A binder for the probable Fe(2+)-trafficking protein of Anaeromyxobacter sp. has to cover aromatic and aliphatic side chains spread over helices and loops, while accommodating the polar groups among them. Burying nonpolar surface is generally favorable, but taking water away from a polar group carries a cost unless a new partner is supplied.

Target sequence: MARMVMCKKLGKELPGLTFKPFPNELGQRIYDSVSQDAWKLWLEHFKMIMNEYRLSPADPRSQEILYQQAEQFFFSEGAQLPPDYRPPRSKG

Starting minibinder, 68 residues: DREYTIFLEKYENKNGKIVGIIGARERGSDPSLPYLILMQFEFEKEDEEEYKEEFLLQYEEFKEALEQ

Folding the sequences together gives this model.
Amino acid sequence: MARMVMCKKLGKELPGLTFKPFPNELGQRIYDSVSQDAWKLWLEHFKMIMNEYRLSPADPRSQEILYQQAEQFFFSEGAQLPPDYRPPRSKG
Amino acid sequence: DREYTIFLEKYENKNGKIVGIIGARERGSDPSLPYLILMQFEFEKEDEEEYKEEFLLQYEEFKEALEQ
């Protein structure tokens, strides 16, 4: 029953997200062309962004930065990973 | 040190759909202040039970990412 997408990040057909993750055009692009596996890679990248930039949630610029980083992560030139890429497992 | 609290919010919009939000706010901040939307998604009310598990899974993933 999983909806399949041609995942832009991983370059192959994989199960897509169940829902649109952001309420905008970027969210629609992700829903249409980013897999669940690629979304998990974004969560690892997101952790790094939040730690390095120390984003203030009360500052509306933080939301814009987050959207810009997500768009860059999934769709910028050279963002595609090899189809058989396996992210490092992060277990403590 | 963690500087964020991850939270869930759910409400019904004017179209009768359920909106789920996973957000971040500064630890100890006033809940009425603006917050960072990590995910926001919309589903039909009759589908809420189906999406509830996925919503909670995403919430736990974001907590794990930021609260370590």

At the start, the binder's strands reach target Phe46, Met50 and Pro57, and binder Gln40 forms a backbone hydrogen bond with target Pro21. The binder's helix lies against target Phe19, Leu43 and Phe46. Every structure and outcome here comes from computation rather than measurement. Each candidate is compared with the working design, the best one so far.

## Candidate 1: positions 38, 41 and 66

Consider p.Leu38Trp + p.Phe41Trp + p.Leu66Asn. Predicted affinity is neither raised nor lowered. On the third strand, Trp38 adds target Trp39, Trp42 and Leu43 to the leucine's contact with Phe46, while Trp41 stays against target Phe19. In the helix, polar Asn66 gives up target Met50. Gains and losses may cancel, and the starting design stays.

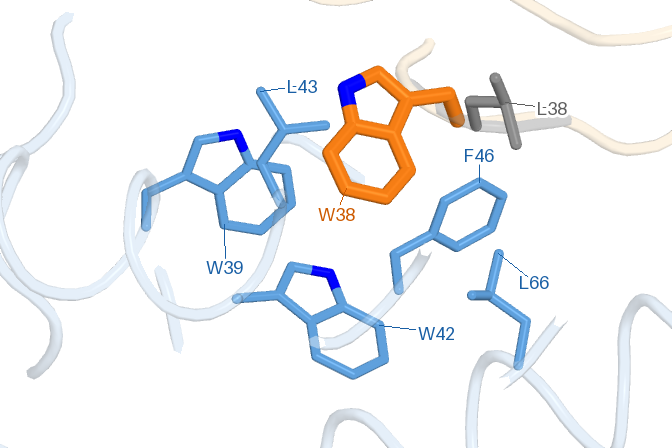
The p.Leu38Trp site, with the old side chain gray, the new one orange, and target Trp39, Trp42, Leu43, Phe46 and Leu66 blue. Each close-up shows one of several predicted models, with close polar atoms joined by dashes; the discussion ignores those that don't recur across predictions.

## Candidate 2: positions 26, 37 and 62

The p.Glu26Asp + p.Ile37Pro + p.Phe62His variant gains predicted affinity. The shorter Asp26 keeps target Pro57 and adds a hydrogen bond to Ser56. Pro37 loses the isoleucine's backbone hydrogen bond to target Gln63. His62 leaves target Phe46 but keeps Leu43, and both rests against and hydrogen-bonds to Trp39. The new polar pairings may help, though no replacement is tested alone. All three carry forward.

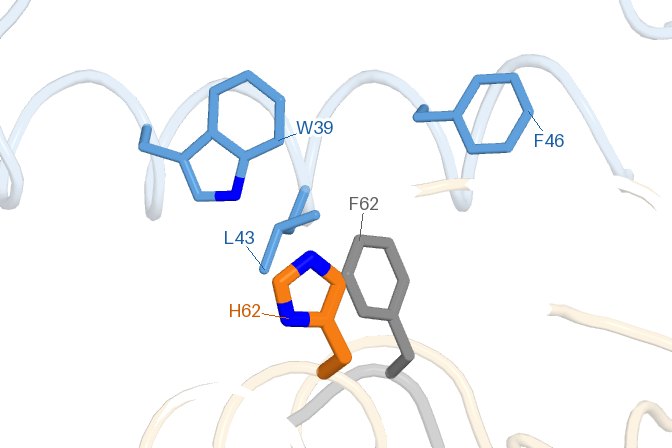
The p.Phe62His site with target Trp39, Leu43 and Phe46.

## Candidate 3: position 24

With p.Ala24Leu introduced, modelled affinity rises slightly. On the second strand, alanine only grazes target Pro57, whereas leucine reaches both Pro57 and Phe46. Extra nonpolar burial plausibly outweighs the lost hydrogen bond from binder Asp26 to target Ser56. Leu24 is kept.

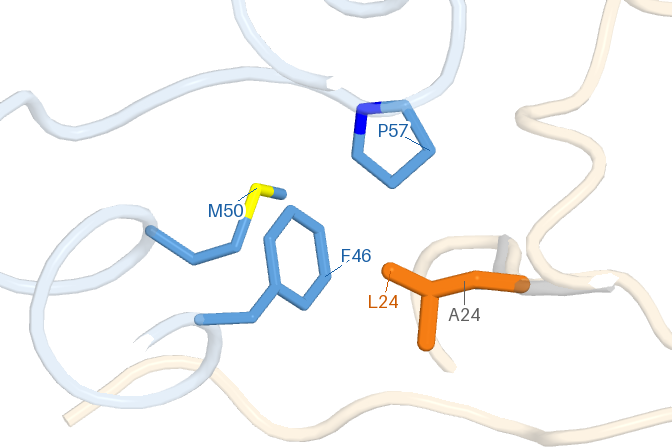
The p.Ala24Leu site with target Phe46, Met50 and Pro57.

## Candidate 4: position 66

Consider p.Leu66Phe. Expected affinity is about the same. Near the end of the binder's helix, the ring meets target Leu43, Phe46 and Lys47, just as leucine does, so the added bulk seems to offer little. The working design keeps leucine.

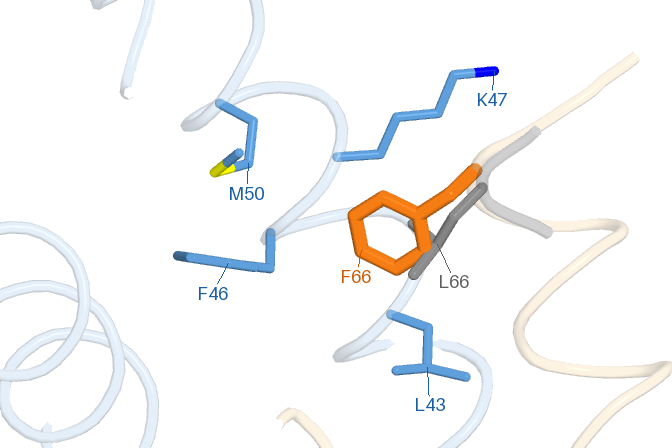
The p.Leu66Phe site with target Leu43, Phe46, Lys47 and Met50.

## Candidate 5: position 1

The p.Asp1Ser variant loses predicted affinity. The terminal aspartate has no stable target contact, and serine merely brushes target Asn51, which does not explain the loss. Contacts change in both directions elsewhere, with binder Met39 leaving target Trp39, for example. Asp1 stays.

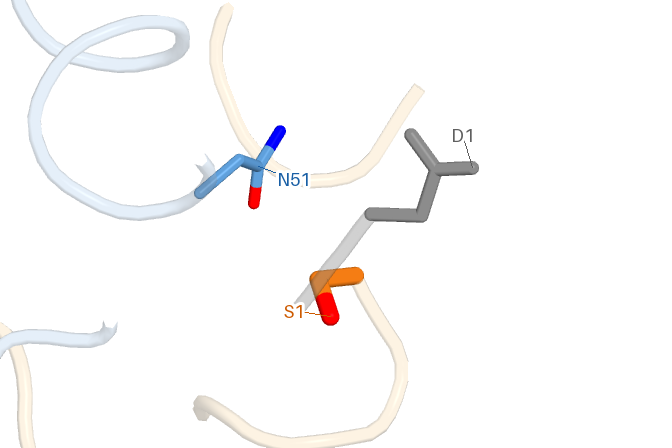
The p.Asp1Ser site with target Asn51, the old binder superimposed on the new pose.

## Candidate 6: position 62

With p.His62Tyr introduced, computed affinity falls sharply. Tyrosine keeps target Trp39 and Leu43 and adds Phe46, but loses the histidine's hydrogen bond to Trp39. Binder Gln58 picks up a bond to that tryptophan without rescuing the design. A compact polar ring apparently suits this helix position better, and His62 remains.

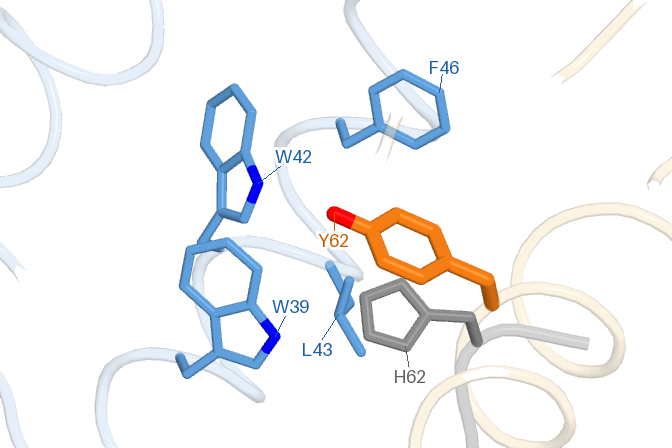
The p.His62Tyr site with target Trp39, Trp42, Leu43 and Phe46.

## Candidate 7: position 36

Consider p.Leu36Phe. Predicted affinity is probably lowered. The ring gains target Phe22 and Tyr67 while giving up Met50 and Ser62. Farther along the third strand, binder Leu38 leaves target Phe46, and binder Gln40 loses its backbone bond to target Pro21. The larger side chain may unseat the strand, and Leu36 is retained.

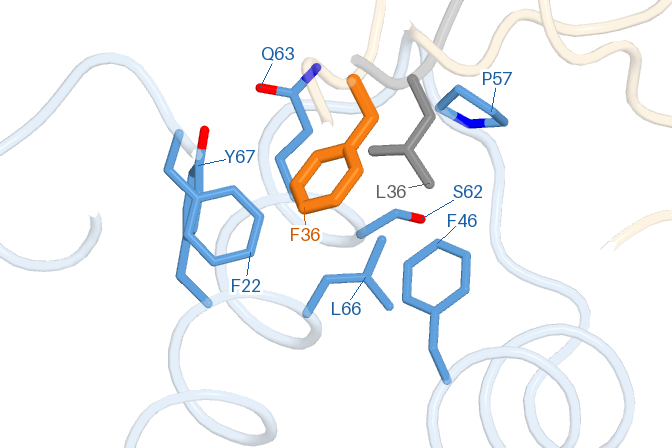
The p.Leu36Phe site with target Phe22, Phe46, Pro57, Ser62, Gln63, Leu66 and Tyr67.

## Candidate 8: positions 54 and 61

The p.Glu54Gln + p.Glu61Tyr variant loses modelled affinity. Gln54 keeps target Phe19 but releases Thr18, and Tyr61 trades a salt bridge with target Lys40 for contact with Leu43. Removing two negative charges from the helix may matter, but the two effects cannot be separated. Neither replacement is kept.

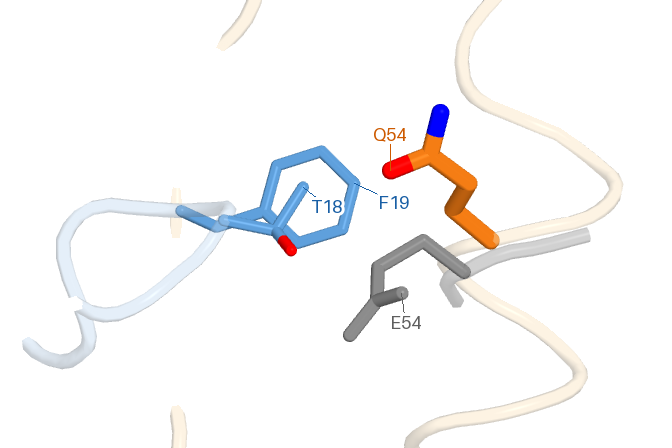
The p.Glu54Gln site with target Thr18 and Phe19.

## Candidate 9: position 2

With p.Arg2Pro introduced, expected affinity falls. In the binder's opening loop, arginine skims target Leu55, Ser56 and Pro57, while proline has no lasting partner. Binder Tyr4 and Asp26 also lose contact with target Pro57, so the cost may be indirect. The working design is unchanged.

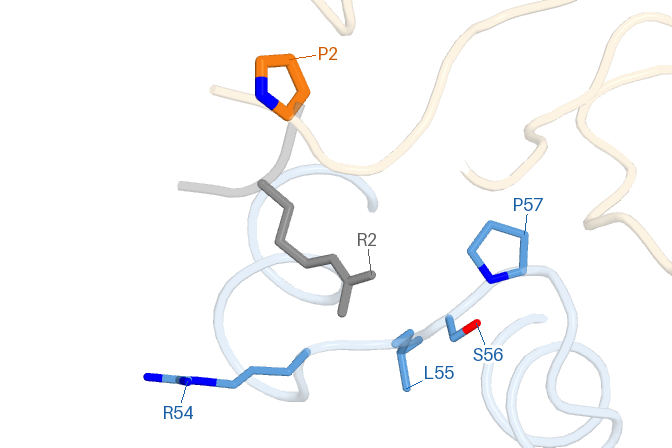
The p.Arg2Pro site with target Arg54, Leu55, Ser56 and Pro57.

## Candidate 10: positions 2 and 65

Consider p.Arg2Pro + p.Ala65Val. Relative to the working design, predicted affinity is raised. Pro2 again has no lasting partner. In the helix, Ala65 touches only target Leu43, whereas Val65 also reaches target Lys40 and Glu44 and makes a backbone hydrogen bond to Lys47. Since proline alone is unfavorable, the gain points to valine, whose branched side chain presumably fits the target helix more closely. Both replacements carry forward.

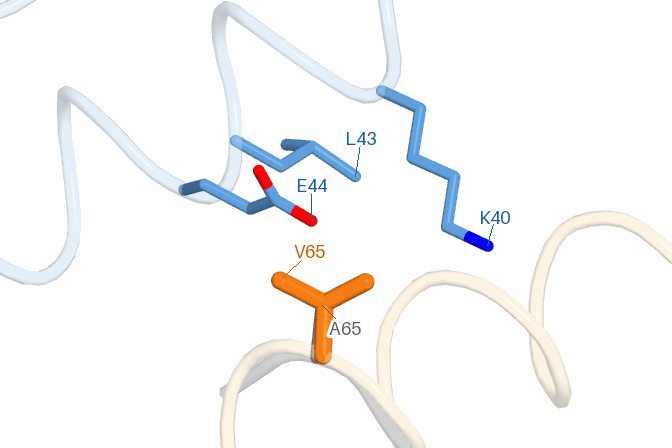
The p.Ala65Val site with target Lys40, Leu43 and Glu44.

## Candidate 11: position 61

The p.Glu61Leu variant gains computed affinity. In the current working design, Glu61 no longer holds its salt bridge or any other steady target contact. Leucine lies against target Lys40 and Leu43. Lysine has a hydrocarbon stem beneath its charge, so the pair plausibly offers a nonpolar patch. Leu61 is adopted.

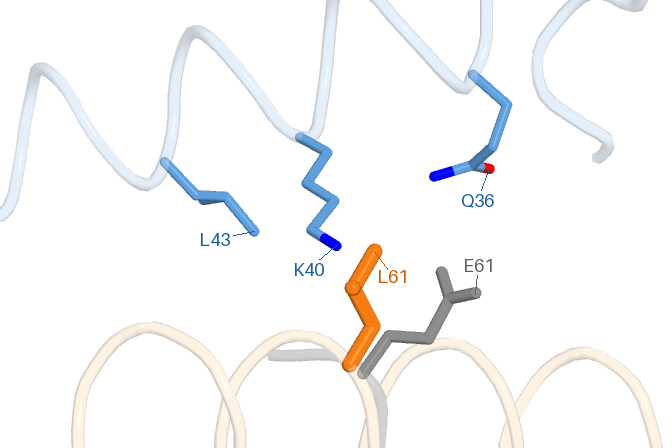
The p.Glu61Leu site with target Gln36, Lys40 and Leu43.

## Candidate 12: positions 54 and 65

With p.Glu54Pro + p.Val65Ile introduced, predicted affinity falls steeply. Both positions keep their partners, and Pro54 even adds a backbone hydrogen bond to target Thr18. However, the binder shifts, its Tyr4 leaving target Met50 and its Leu24 leaving target Pro57. Proline may distort the helix, or isoleucine may crowd the interface. Neither is kept.

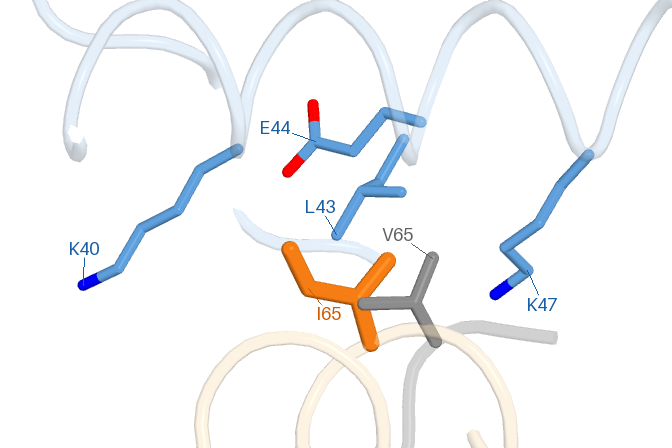
The p.Val65Ile site with target Lys40, Leu43, Glu44 and Lys47.

## Candidate 13: position 6

Consider p.Ile6Val. Modelled affinity is slightly raised. Neither side chain on the first strand touches the target consistently, so contacts do not explain the gain. Val6 joins the working design.

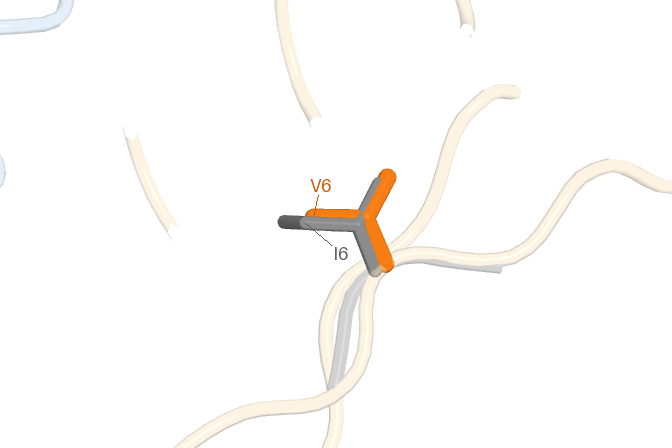
The p.Ile6Val site, with no target residue near enough to draw.

## Candidate 14: position 26

The p.Asp26Ile variant keeps its predicted affinity. Isoleucine still rests on target Pro57, but its side chain cannot hydrogen-bond to Ser56. That bond seems dispensable here, perhaps offset by a new backbone bond between binder Leu36 and target Pro57. Asp26 stays.

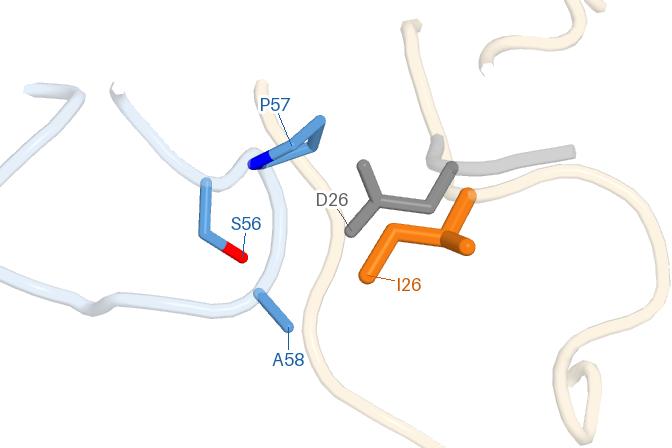
The p.Asp26Ile site with target Ser56, Pro57 and Ala58.

## Candidate 15: position 41

With p.Phe41Trp introduced, expected affinity falls sharply. Phenylalanine sits against target Phe19, but with tryptophan the binder cannot be placed reliably. Candidate 1 contains the same replacement with no net loss, so the cost of the larger ring appears to depend on the surrounding sequence. Phe41 remains.

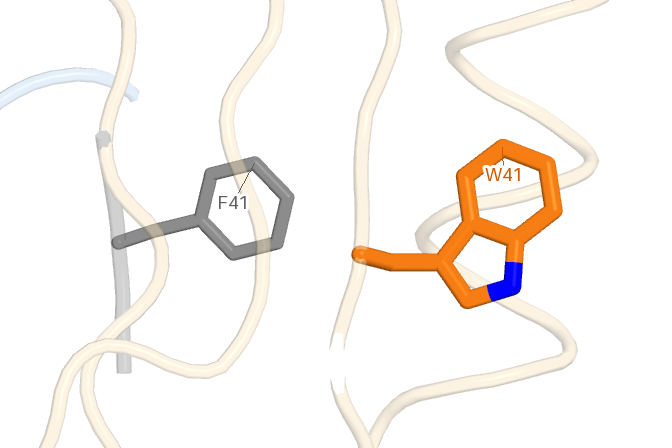
The p.Phe41Trp site, with the old binder superimposed on the new pose and no target residue near enough to draw.

## What the predictions favor

The best design overall is candidate 13, carrying p.Arg2Pro + p.Ile6Val + p.Ala24Leu + p.Glu26Asp + p.Ile37Pro + p.Glu61Leu + p.Phe62His + p.Ala65Val. It is predicted to bind far better than the start, with a confidently modelled interface.

Final sequence: DPEYTVFLEKYENKNGKIVGIIGLRDRGSDPSLPYLPLMQFEFEKEDEEEYKEEFLLQYELHKEVLEQ

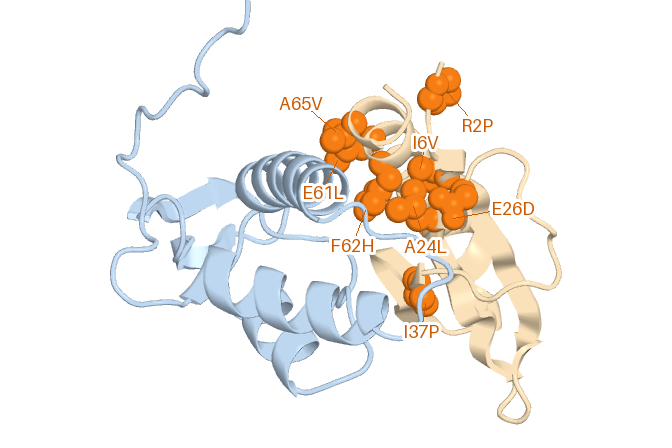
The final complex, with the target pale blue, the binder pale orange, and side chains that differ from the start as orange spheres.

On the binder's strands, the predictions favor nonpolar cover for target Phe46, Met50 and Pro57, shared among binder Tyr4, Leu24, Leu36 and Leu38. Binder Met39, Phe41 and the backbone of Gln40 hold the target loop around Phe19 and Pro21, while position 26 accepts aspartate or isoleucine.

On the binder's helix, they favor moderately sized aliphatic residues, Leu61 and Val65, against target Lys40 and Leu43, and a compact hydrogen-bonding ring, His62, beside target Trp39. Binder Tyr51 and Glu54 cover target Thr18 and Phe19.

They disfavor tyrosine at binder position 62, tryptophan at 41 in the final sequence, serine at 1 and probably phenylalanine at 36, as well as Gln54 with Tyr61 and Pro54 with Ile65. Reaching more of the target with a larger ring is not enough: the favored side chains appear to be those that fit while leaving most of the surrounding interface in place.